# Substitutions in an antibody Fv modelled against a ribonuclease P protein

A protein surface rich in lysine and arginine poses a chemical problem: a binder must cover nonpolar side chains without stripping water from charges it cannot pair. The target here is such a protein, the ribonuclease P protein component from an unclassified gammaproteobacterium, and the binder is an antibody Fv. All structures and binding effects are computed, and none of the designs has been made or measured.

Target sequence: MRSSAEFDSVFKTPSEKVHSTSFLVLAKHLSGTPGTLGLVVGKKNIPKAVARNRFKRIVRESFRHLKTRNIDYVVLAKRPPKTETKKTLRRALDDAFLKIAAAGAPDDQ

Starting Fv: VH: QVQLLESGAVLARPGTSVKISCKASGFDDTYGSDHWVKQRPGQGLEWIGGNDLKNGKTMYDPKFQGRVTITADTSTSTVFMELSSLRSEDTAVYYCARRGRPDLAYWGQGTLVTVSS VL: DIQMTQSPSSLSASVGDRVTITCKASQDTGDPFSWYQQKPEKAPKSLIYYVEFFVDGVPSRFSGSGSGTDYTLTISSLQPEDFATYYCLQEGEKGDTFGGGTKVEIK

In silico complex, binder last:
Amino acid sequence: MRSSAEFDSVFKTPSEKVHSTSFLVLAKHLSGTPGTLGLVVGKKNIPKAVARNRFKRIVRESFRHLKTRNIDYVVLAKRPPKTETKKTLRRALDDAFLKIAAAGAPDDQ
Amino acid sequence: QVQLLESGAVLARPGTSVKISCKASGFDDTYGSDHWVKQRPGQGLEWIGGNDLKNGKTMYDPKFQGRVTITADTSTSTVFMELSSLRSEDTAVYYCARRGRPDLAYWGQGTLVTVSS
Amino acid sequence: DIQMTQSPSSLSASVGDRVTITCKASQDTGDPFSWYQQKPEKAPKSLIYYVEFFVDGVPSRFSGSGSGTDYTLTISSLQPEDFATYYCLQEGEKGDTFGGGTKVEIK
């Protein structure tokens, strides 16, 4: 876990935001440091503890497979739609993380 | 179980100082920031300043810069706000509040400071 | 410094009414934006963080929306316990800024 200042920096001035039906991903590109992952999973959005832990696990697995350098991510959980499965959530997270990683690669646009 | 408990009401004279405490209990102190908020009678909320719980950095609204000092004692989980050169317009309730990750916000009960000549 | 214009400053409404409160920032905030409820002689209580996310225990009739400079708190069906003053808060790198408040009174 990083300092509150680093977490707040992602919230206040993210370089990218990706909205989905069941989450919001905020990201900030860093210079020269390995990126980290923060999670915000409220009981109002995911009431059952086992479901919150499952959500966190899937996010962490998606982040781990990405191995993105120099990006801090914060993932905020929304109330999931009833049609959501582990597979659809994981695919949506993978897509969001990859979209953000790709957006940081080129010269400023 | 989590709680911010502020020190008791203060009656002060103009030109003096007051120091208010805010004791935290039941919190994980590795993450977040503490903030102070002023509310004059019948008026809205005004942000005074804050401090980061981990690195100790402080920040103040320009209106209070130079008269307010926010300090912390990590051994007692207590944050302090000292307001100097008191004036009659400093008569207000002063709240401490903790902002952790955005899904939580906690407020103290407020401390009434009365400045009378 | 970011200035926050909250409107209306007060309103009268009946139980069951839909109530909308707005805050407008003087410049793009980047969305770290929250809403608070305060009843007389009580500390403020958090309702919504980061525009639209609920604090635990907040009734579903409250919702938040907005982006950029314009943010809205909506109460879909006003209840007796919702008569209070509401504040928006913008969290900036140079400090936080409250809106001026909106007093919601019973008609």
């Amino acid at each position: 876990m990083r300092s509150s200042a680093e977490f707040d920096s992602v919230f206040k001035t993210p370089s990218e935001k990706v909205h989905s039906t069941s989450f919001l991903v905020l990201a900030k590109h860093l210079s020269g440091t390995p990126g980290t992952l923060g999670l915000v999973v409220g009981k109002k959005n995911i009431p059952k503890a086992v479901a919150r832990n499952r959500f966190k696990r899937i996010v962490r697995e998606s982040f781990r497979h990405l191995k993105t350098r120099n990006i801090d991510y914060v993932v905020l959980a929304k109330r999931p739609p009833k049609t959501e499965t582990k597979k659809t959530l994981r695919r949506a997270l993978d897509d969001a993380f990859l979209k953000i990683a790709a957006a940081g690669a080129p010269d400023d646009q | 179980q989590v709680q911010l408990l502020e020190s008791g009401a203060v009656l002060a004279r103009p030109g003096t100082s007051v120091k208010i405490s805010c004791k935290a209990s039941g919190f994980d102190d590795t993450y977040g920031s503490d903030h102070w908020v002023k509310q004059r009678p019948g008026q809205g909320l005004e942000w005074i300043g804050g401090n980061d719980l981990k690195n100790g950095k402080t920040m103040y609204d320009p209106k209070f810069q130079g008269r307010v000092t926010i300090t912390a004692d990590t051994s007692t989980s207590t944050v302090f706000m000292e307001l100097s050169s008191l004036r009659s317009e400093d008569t207000a309730v002063y709240y401490c509040a903790r902002r952790g990750r955005p899904d939580l916000a906690y407020w103290g009960q407020g401390t009434l400071v009365t400045v009378s000549s | 410094d970011i200035q926050m214009t909250q409107s209306p400053s007060s309103l009268s409404a009946s139980v069951g009414d839909r109530v909308t409160i707005t805050c407008k920032a003087s410049q793009d905030t980047g969305d770290p934006f929250s809403w608070y409820q305060q009843k007389p002689e009580k500390a403020p209580k958090s309702l919504i963080y980061y525009v639209e996310f609920f604090v635990d225990g907040v009734p579903s009739r409250f919702s938040g929306s907005g982006s950029g400079t314009d943010y809205t708190l909506t109460i879909s069906s006003l209840q007796p316990e919702d008569f209070a003053t509401y504040y928006c808060l913008q969290e900036g790198e140079k400090g936080d800024t409250f809106g001026g408040g909106t007093k919601v009174e019973i008609k």

Numbering is sequential along each chain. Binder residues are marked VH or VL, and unmarked residues belong to the target. The starting Fv is the initial running best, but its placement on the target is too uncertain to assign contacts to any residue.

## CDR-H2, CDR-H3 and the light-chain loops

The first variant, VH D52->E / VL D31->N, lengthens an acid in CDR-H2 and neutralizes one in CDR-L1. It is expected to reduce affinity, and its placement remains uncertain. Losing negative charge may be unfavorable against a basic target, but the two effects cannot be separated.

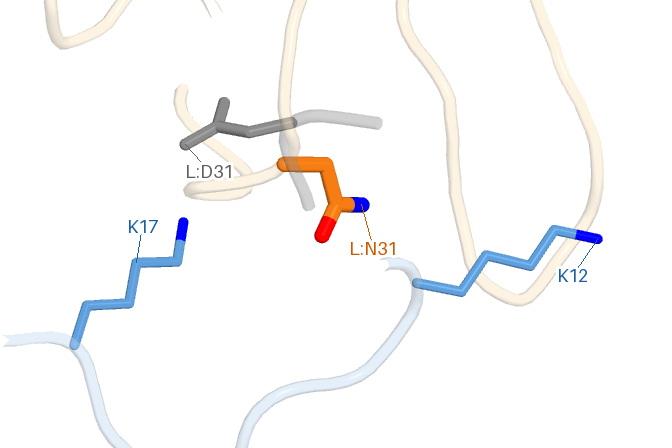
VL D31->N is shown with K12 and K17, with the old side chain gray, the new one orange and target residues blue. Here and below, any dashes link polar atoms that lie close in one sampled model; the text follows the consensus of the predictions, so the two can differ.

VH P102->S / VL Y50->F removes a proline's constraint from CDR-H3 and a hydroxyl from CDR-L2. Predicted affinity falls. No reliable binding mode emerges to show whether either loss matters.

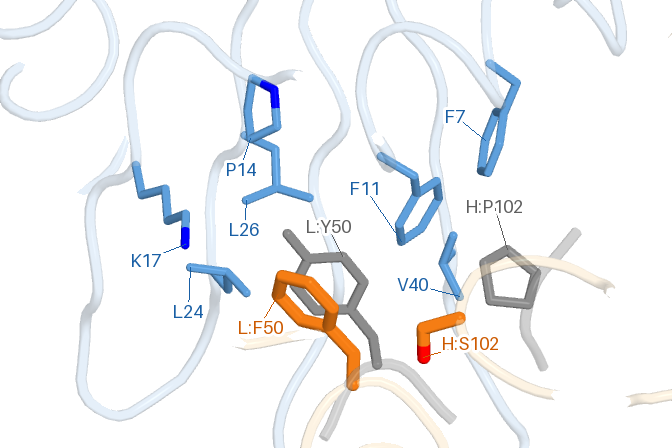
VL Y50->F and VH P102->S are shown with target residues including F7, F11, K17 and V40.

VH K54->A / VL G30->E trims a CDR-H2 lysine and replaces a CDR-L1 glycine with an acid. This pair is expected to reduce affinity. The complex stays poorly defined, so extra negative charge does not by itself appear to be enough.

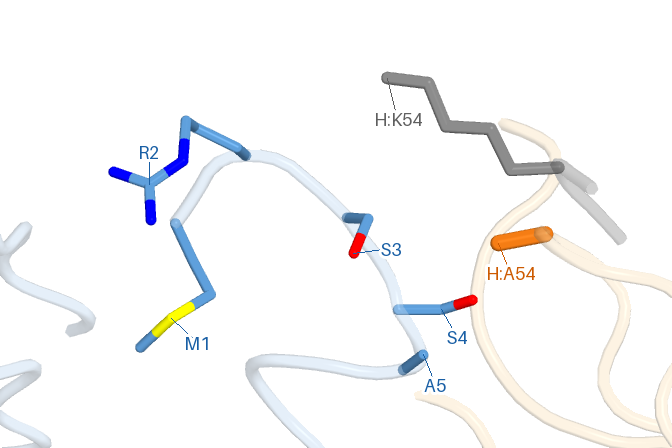
VH K54->A is shown with target residues M1 through A5.

VL Y50->V exchanges the CDR-L2 aromatic ring for a small branched side chain. A drop in affinity is predicted, again without dependable contacts. As the only substitution, it suggests that tyrosine's size or hydroxyl is useful here.

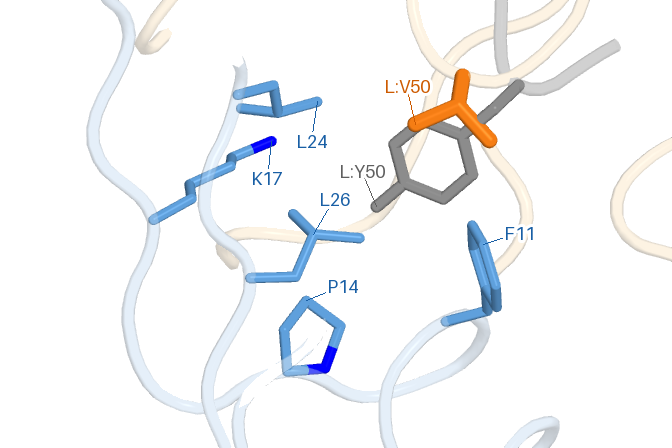
VL Y50->V is shown with F11, P14, K17, L24 and L26.

VH K54->R / VH D103->E keeps both charges while reshaping side chains in CDR-H2 and CDR-H3. Expected affinity is essentially unchanged. The placement is still unresolved, and neither substitution is retained.

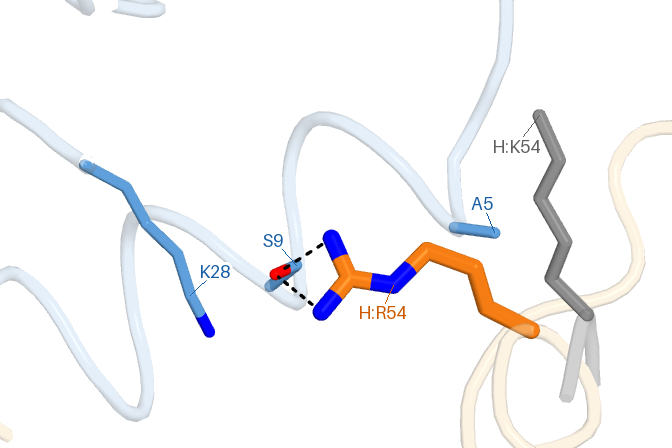
VH K54->R is shown with A5, S9 and K28, with the old binder superimposed on the new pose.

VL Y49->R / VL F54->I replaces two aromatics, one in the framework and one in CDR-L2. The variant is expected to bind more weakly. It yields no trustworthy contacts, though an added arginine could be repelled by this target.

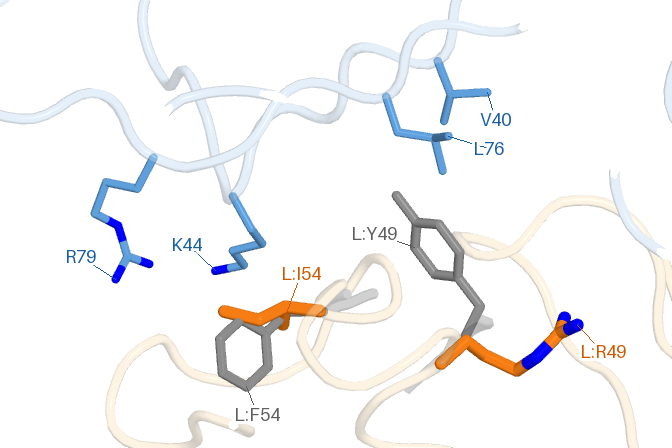
VL Y49->R and VL F54->I are shown with V40, K44, L76 and R79.

VH R101->I turns a charged CDR-H3 residue into a nonpolar one. This is expected to leave affinity about the same. With the Fv still not reliably positioned, it says little about the arginine's role, and it is set aside.

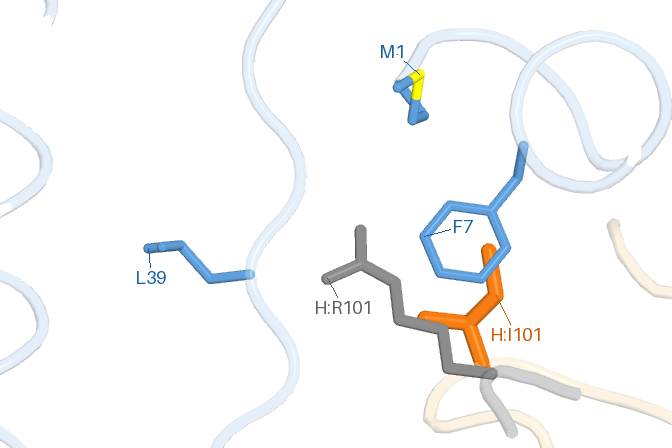
VH R101->I is shown with M1, F7 and L39.

VL P32->G / VL D56->F loosens CDR-L1 and replaces a CDR-L2 acid with an aromatic ring. Lower affinity is predicted. The structure is too uncertain to explain why.

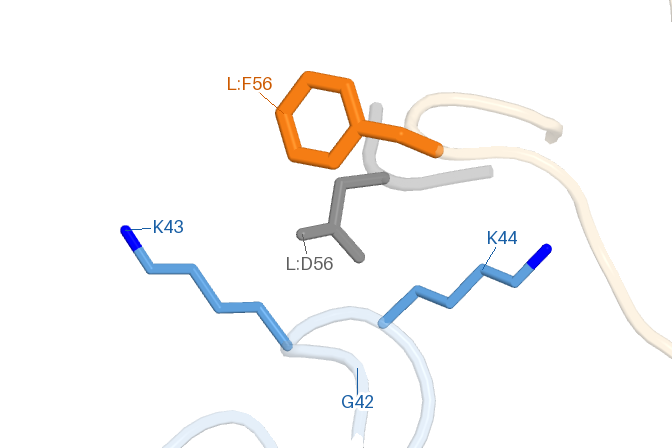
VL D56->F is shown with G42, K43 and K44.

VL P32->N / VL F54->S puts small polar residues in place of a CDR-L1 proline and a CDR-L2 phenylalanine. The pair is expected to enhance affinity and becomes the running best. The Fv now adopts a well-defined position, with VL N32 against F11 and VL S54 against K44. Asparagine may relax the loop, and serine may suit a lysine neighbor better than a bulky ring does, but neither can be credited alone.

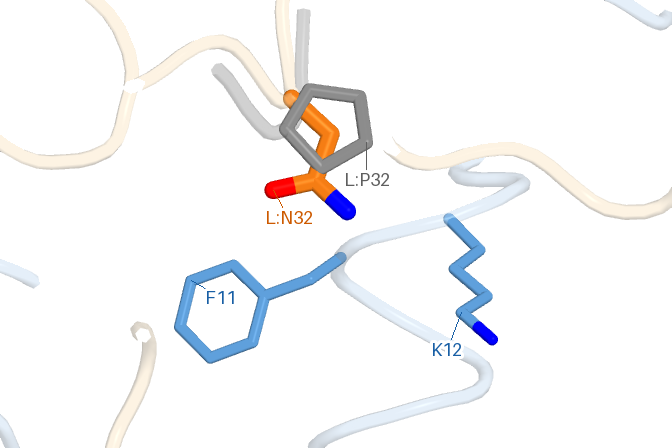
VL P32->N is shown with F11 and K12.

## The nonpolar surface around F7 and F11

VH P102->M replaces a proline that rests on F11 in the running best. It is expected to reduce affinity. The defined binding mode is lost, perhaps because CDR-H3 needs proline's rigidity in this particular background.

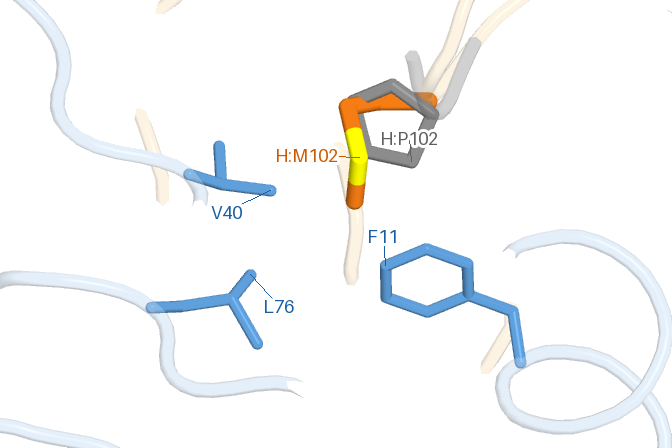
VH P102->M is shown with F11, V40 and L76.

VH R101->Y / VH P102->M repeats that substitution and also replaces the arginine lying against F7. Here the predicted loss of affinity is large, and the placement is again uncertain. The comparison with VH P102->M alone suggests that tyrosine adds a penalty, possibly because it cannot reproduce arginine's flexible, charged contact with an aromatic ring.

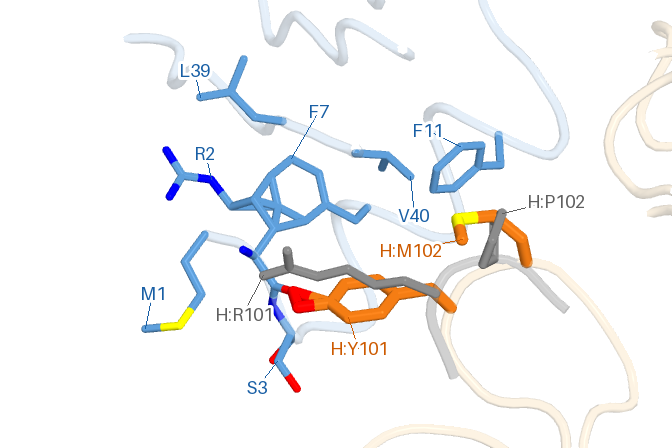
VH R101->Y and VH P102->M are shown with target residues including R2, F7, F11 and V40.

VL Y50->L / VL D56->F alters two CDR-L2 contacts: the tyrosine covers F11, L24 and L26, and the aspartate hydrogen-bonds to the K43 backbone. The pair is expected to reduce affinity sharply. No dependable interface remains. Leucine offers less surface than tyrosine and phenylalanine cannot make the aspartate's bond, so either could contribute.

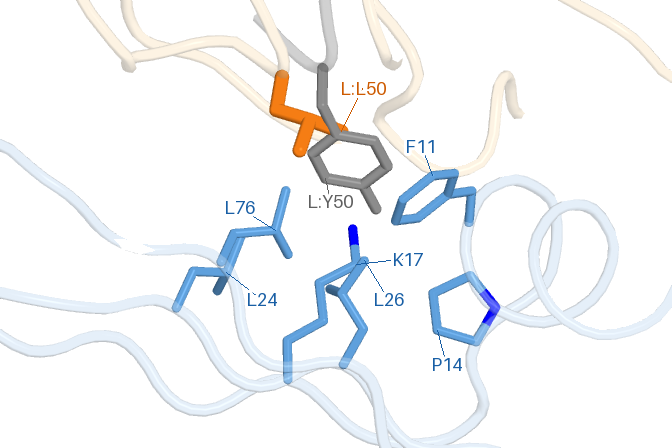
VL Y50->L is shown with target residues including F11, K17, L24 and L26.

VL Y50->I / VL D56->E changes the same two contacts while keeping the negative charge. Predicted affinity again falls steeply, and the binding mode becomes unclear. Retaining an acid therefore does not rescue the pair. The cause could be the missing ring, glutamate's extra length, or both.

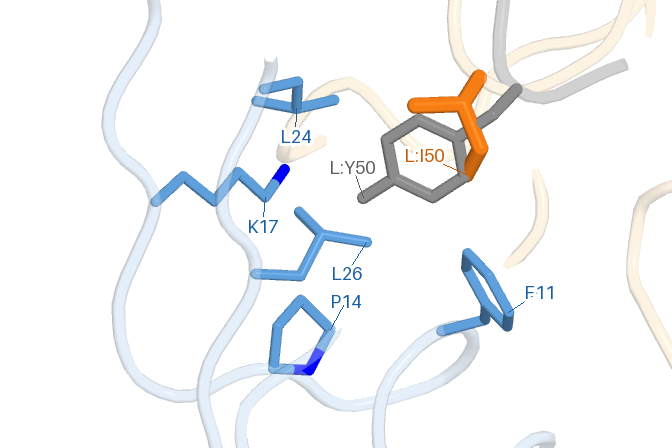
VL Y50->I is shown with F11, P14, K17, L24 and L26.

## The polar rim at S3, K43 and K12

VH Y31->T shrinks a CDR-H1 residue that only grazes S3. It is expected to enhance affinity and is carried forward. The threonine sits against S3, and VH R101 gains a hydrogen bond to the R2 backbone. A smaller side chain probably lets the heavy chain settle closer to the target's N-terminal segment.

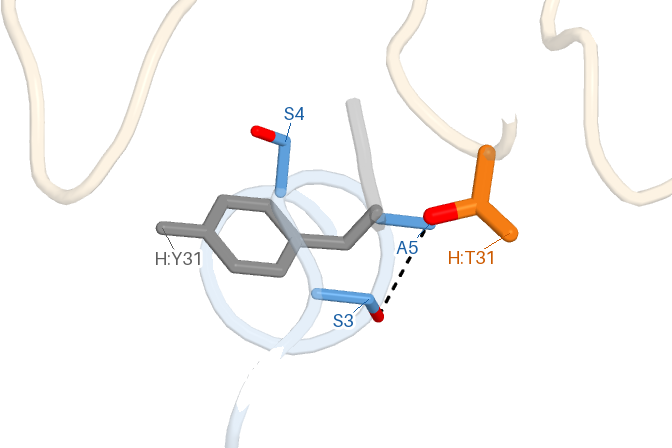
VH Y31->T is shown with S3, S4 and A5, with the old binder superimposed on the new pose.

VL D56->V removes the aspartate's hydrogen bond to the K43 backbone, with no accompanying substitution. Weaker binding is predicted. Valine makes no lasting contact, and three others disappear: VH R101 with F7, VL N32 with F11 and VL Y49 with V40. The aspartate thus seems to be an anchor that helps position the wider interface.

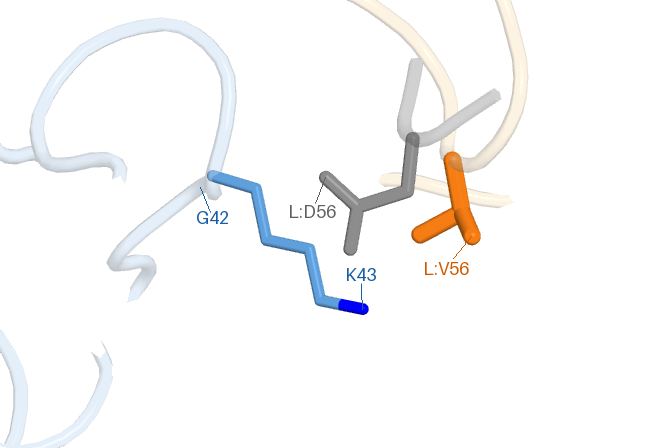
VL D56->V is shown with G42 and K43.

VH T31->D / VH P102->M replaces the threonine against S3 and the proline, which in this running best contacts F7. The combination is expected to enhance affinity, and both substitutions are retained. VH D31 hydrogen-bonds to S3, while VH M102 reaches F11 and V40. Methionine was unfavorable when VH 31 was tyrosine, so a better-secured CDR-H1 may let it exploit this nonpolar patch. Alternatively, the aspartate may supply the gain, since it is not examined alone.

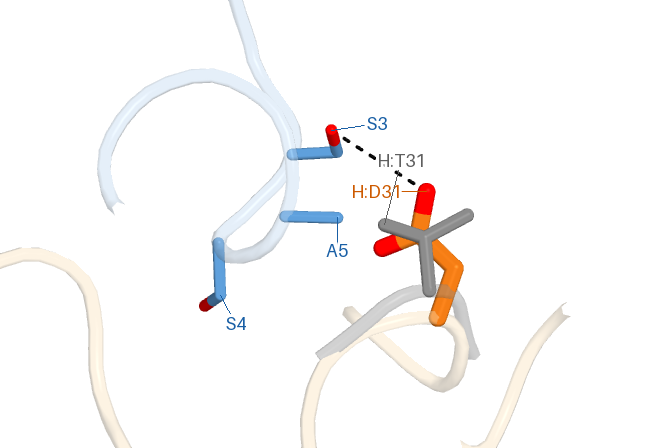
VH T31->D is shown with S3, S4 and A5.

VL G92->V adds bulk at a CDR-L3 position that only brushes K12. No appreciable change in affinity is expected, and the glycine stays. Valine remains just as peripheral, while VH D29 loses its packing with S3 and VL G30 its backbone hydrogen bond to K17. The contacts do not explain why those losses carry no apparent cost.

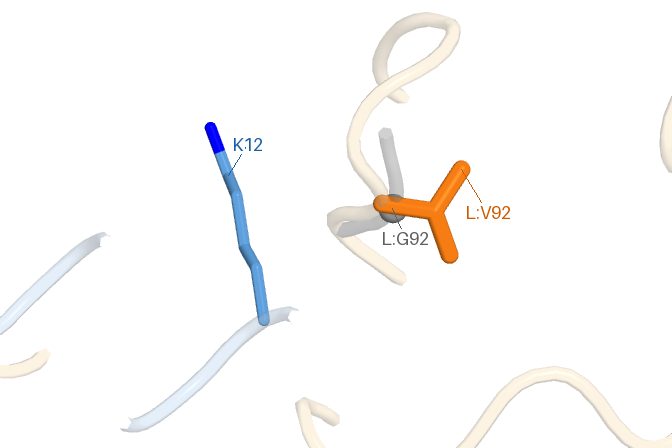
VL G92->V is shown with K12.

## The resulting interface

The best design overall carries VH Y31->D / VH P102->M / VL P32->N / VL F54->S. It has a confidently modelled interface and is expected to bind far more strongly than the starting Fv.

Final Fv: VH: QVQLLESGAVLARPGTSVKISCKASGFDDTDGSDHWVKQRPGQGLEWIGGNDLKNGKTMYDPKFQGRVTITADTSTSTVFMELSSLRSEDTAVYYCARRGRMDLAYWGQGTLVTVSS VL: DIQMTQSPSSLSASVGDRVTITCKASQDTGDNFSWYQQKPEKAPKSLIYYVEFSVDGVPSRFSGSGSGTDYTLTISSLQPEDFATYYCLQEGEKGDTFGGGTKVEIK

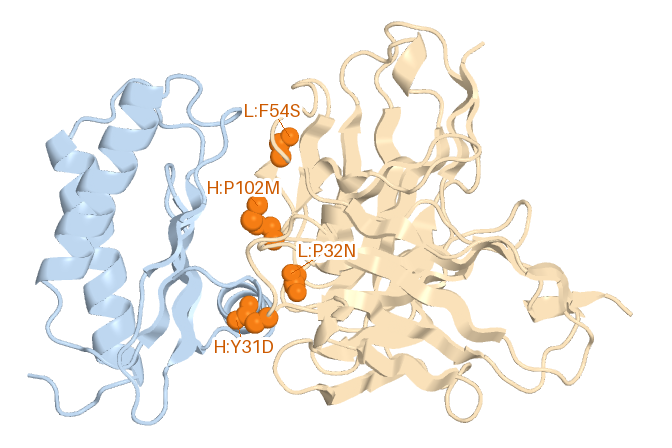
The whole final complex is shown with the target pale blue, the binder pale orange and side chains that differ from the start as orange spheres.

The predictions favor a nonpolar center held by polar contacts at its edges. VL Y50 covers F11, L24 and L26 and hydrogen-bonds to K17, a double role suited to tyrosine. VL N32 and VH M102 also meet F11, and the methionine shares V40 with VL Y49. VL F53 lies against L24, L76 and K78, while VH R101 bridges F7 and the R2 backbone.

At the edges, the models favor short polar side chains: VH D29 and VH D31 at S3 and S4, VL D56 at K43, and VL S54 at K44. Salt bridges join VH R99 to D8 and VL D31 to K17. VL E91 lies near the like charge of D8, a possible liability that no variant addresses.

The predictions argue against a bulky ring at VH 31, a nonpolar residue at VL 56 and the replacement of VL Y50, although most substitutions at that tyrosine come paired with another. They support methionine at VH 102 only in combination with aspartate at VH 31.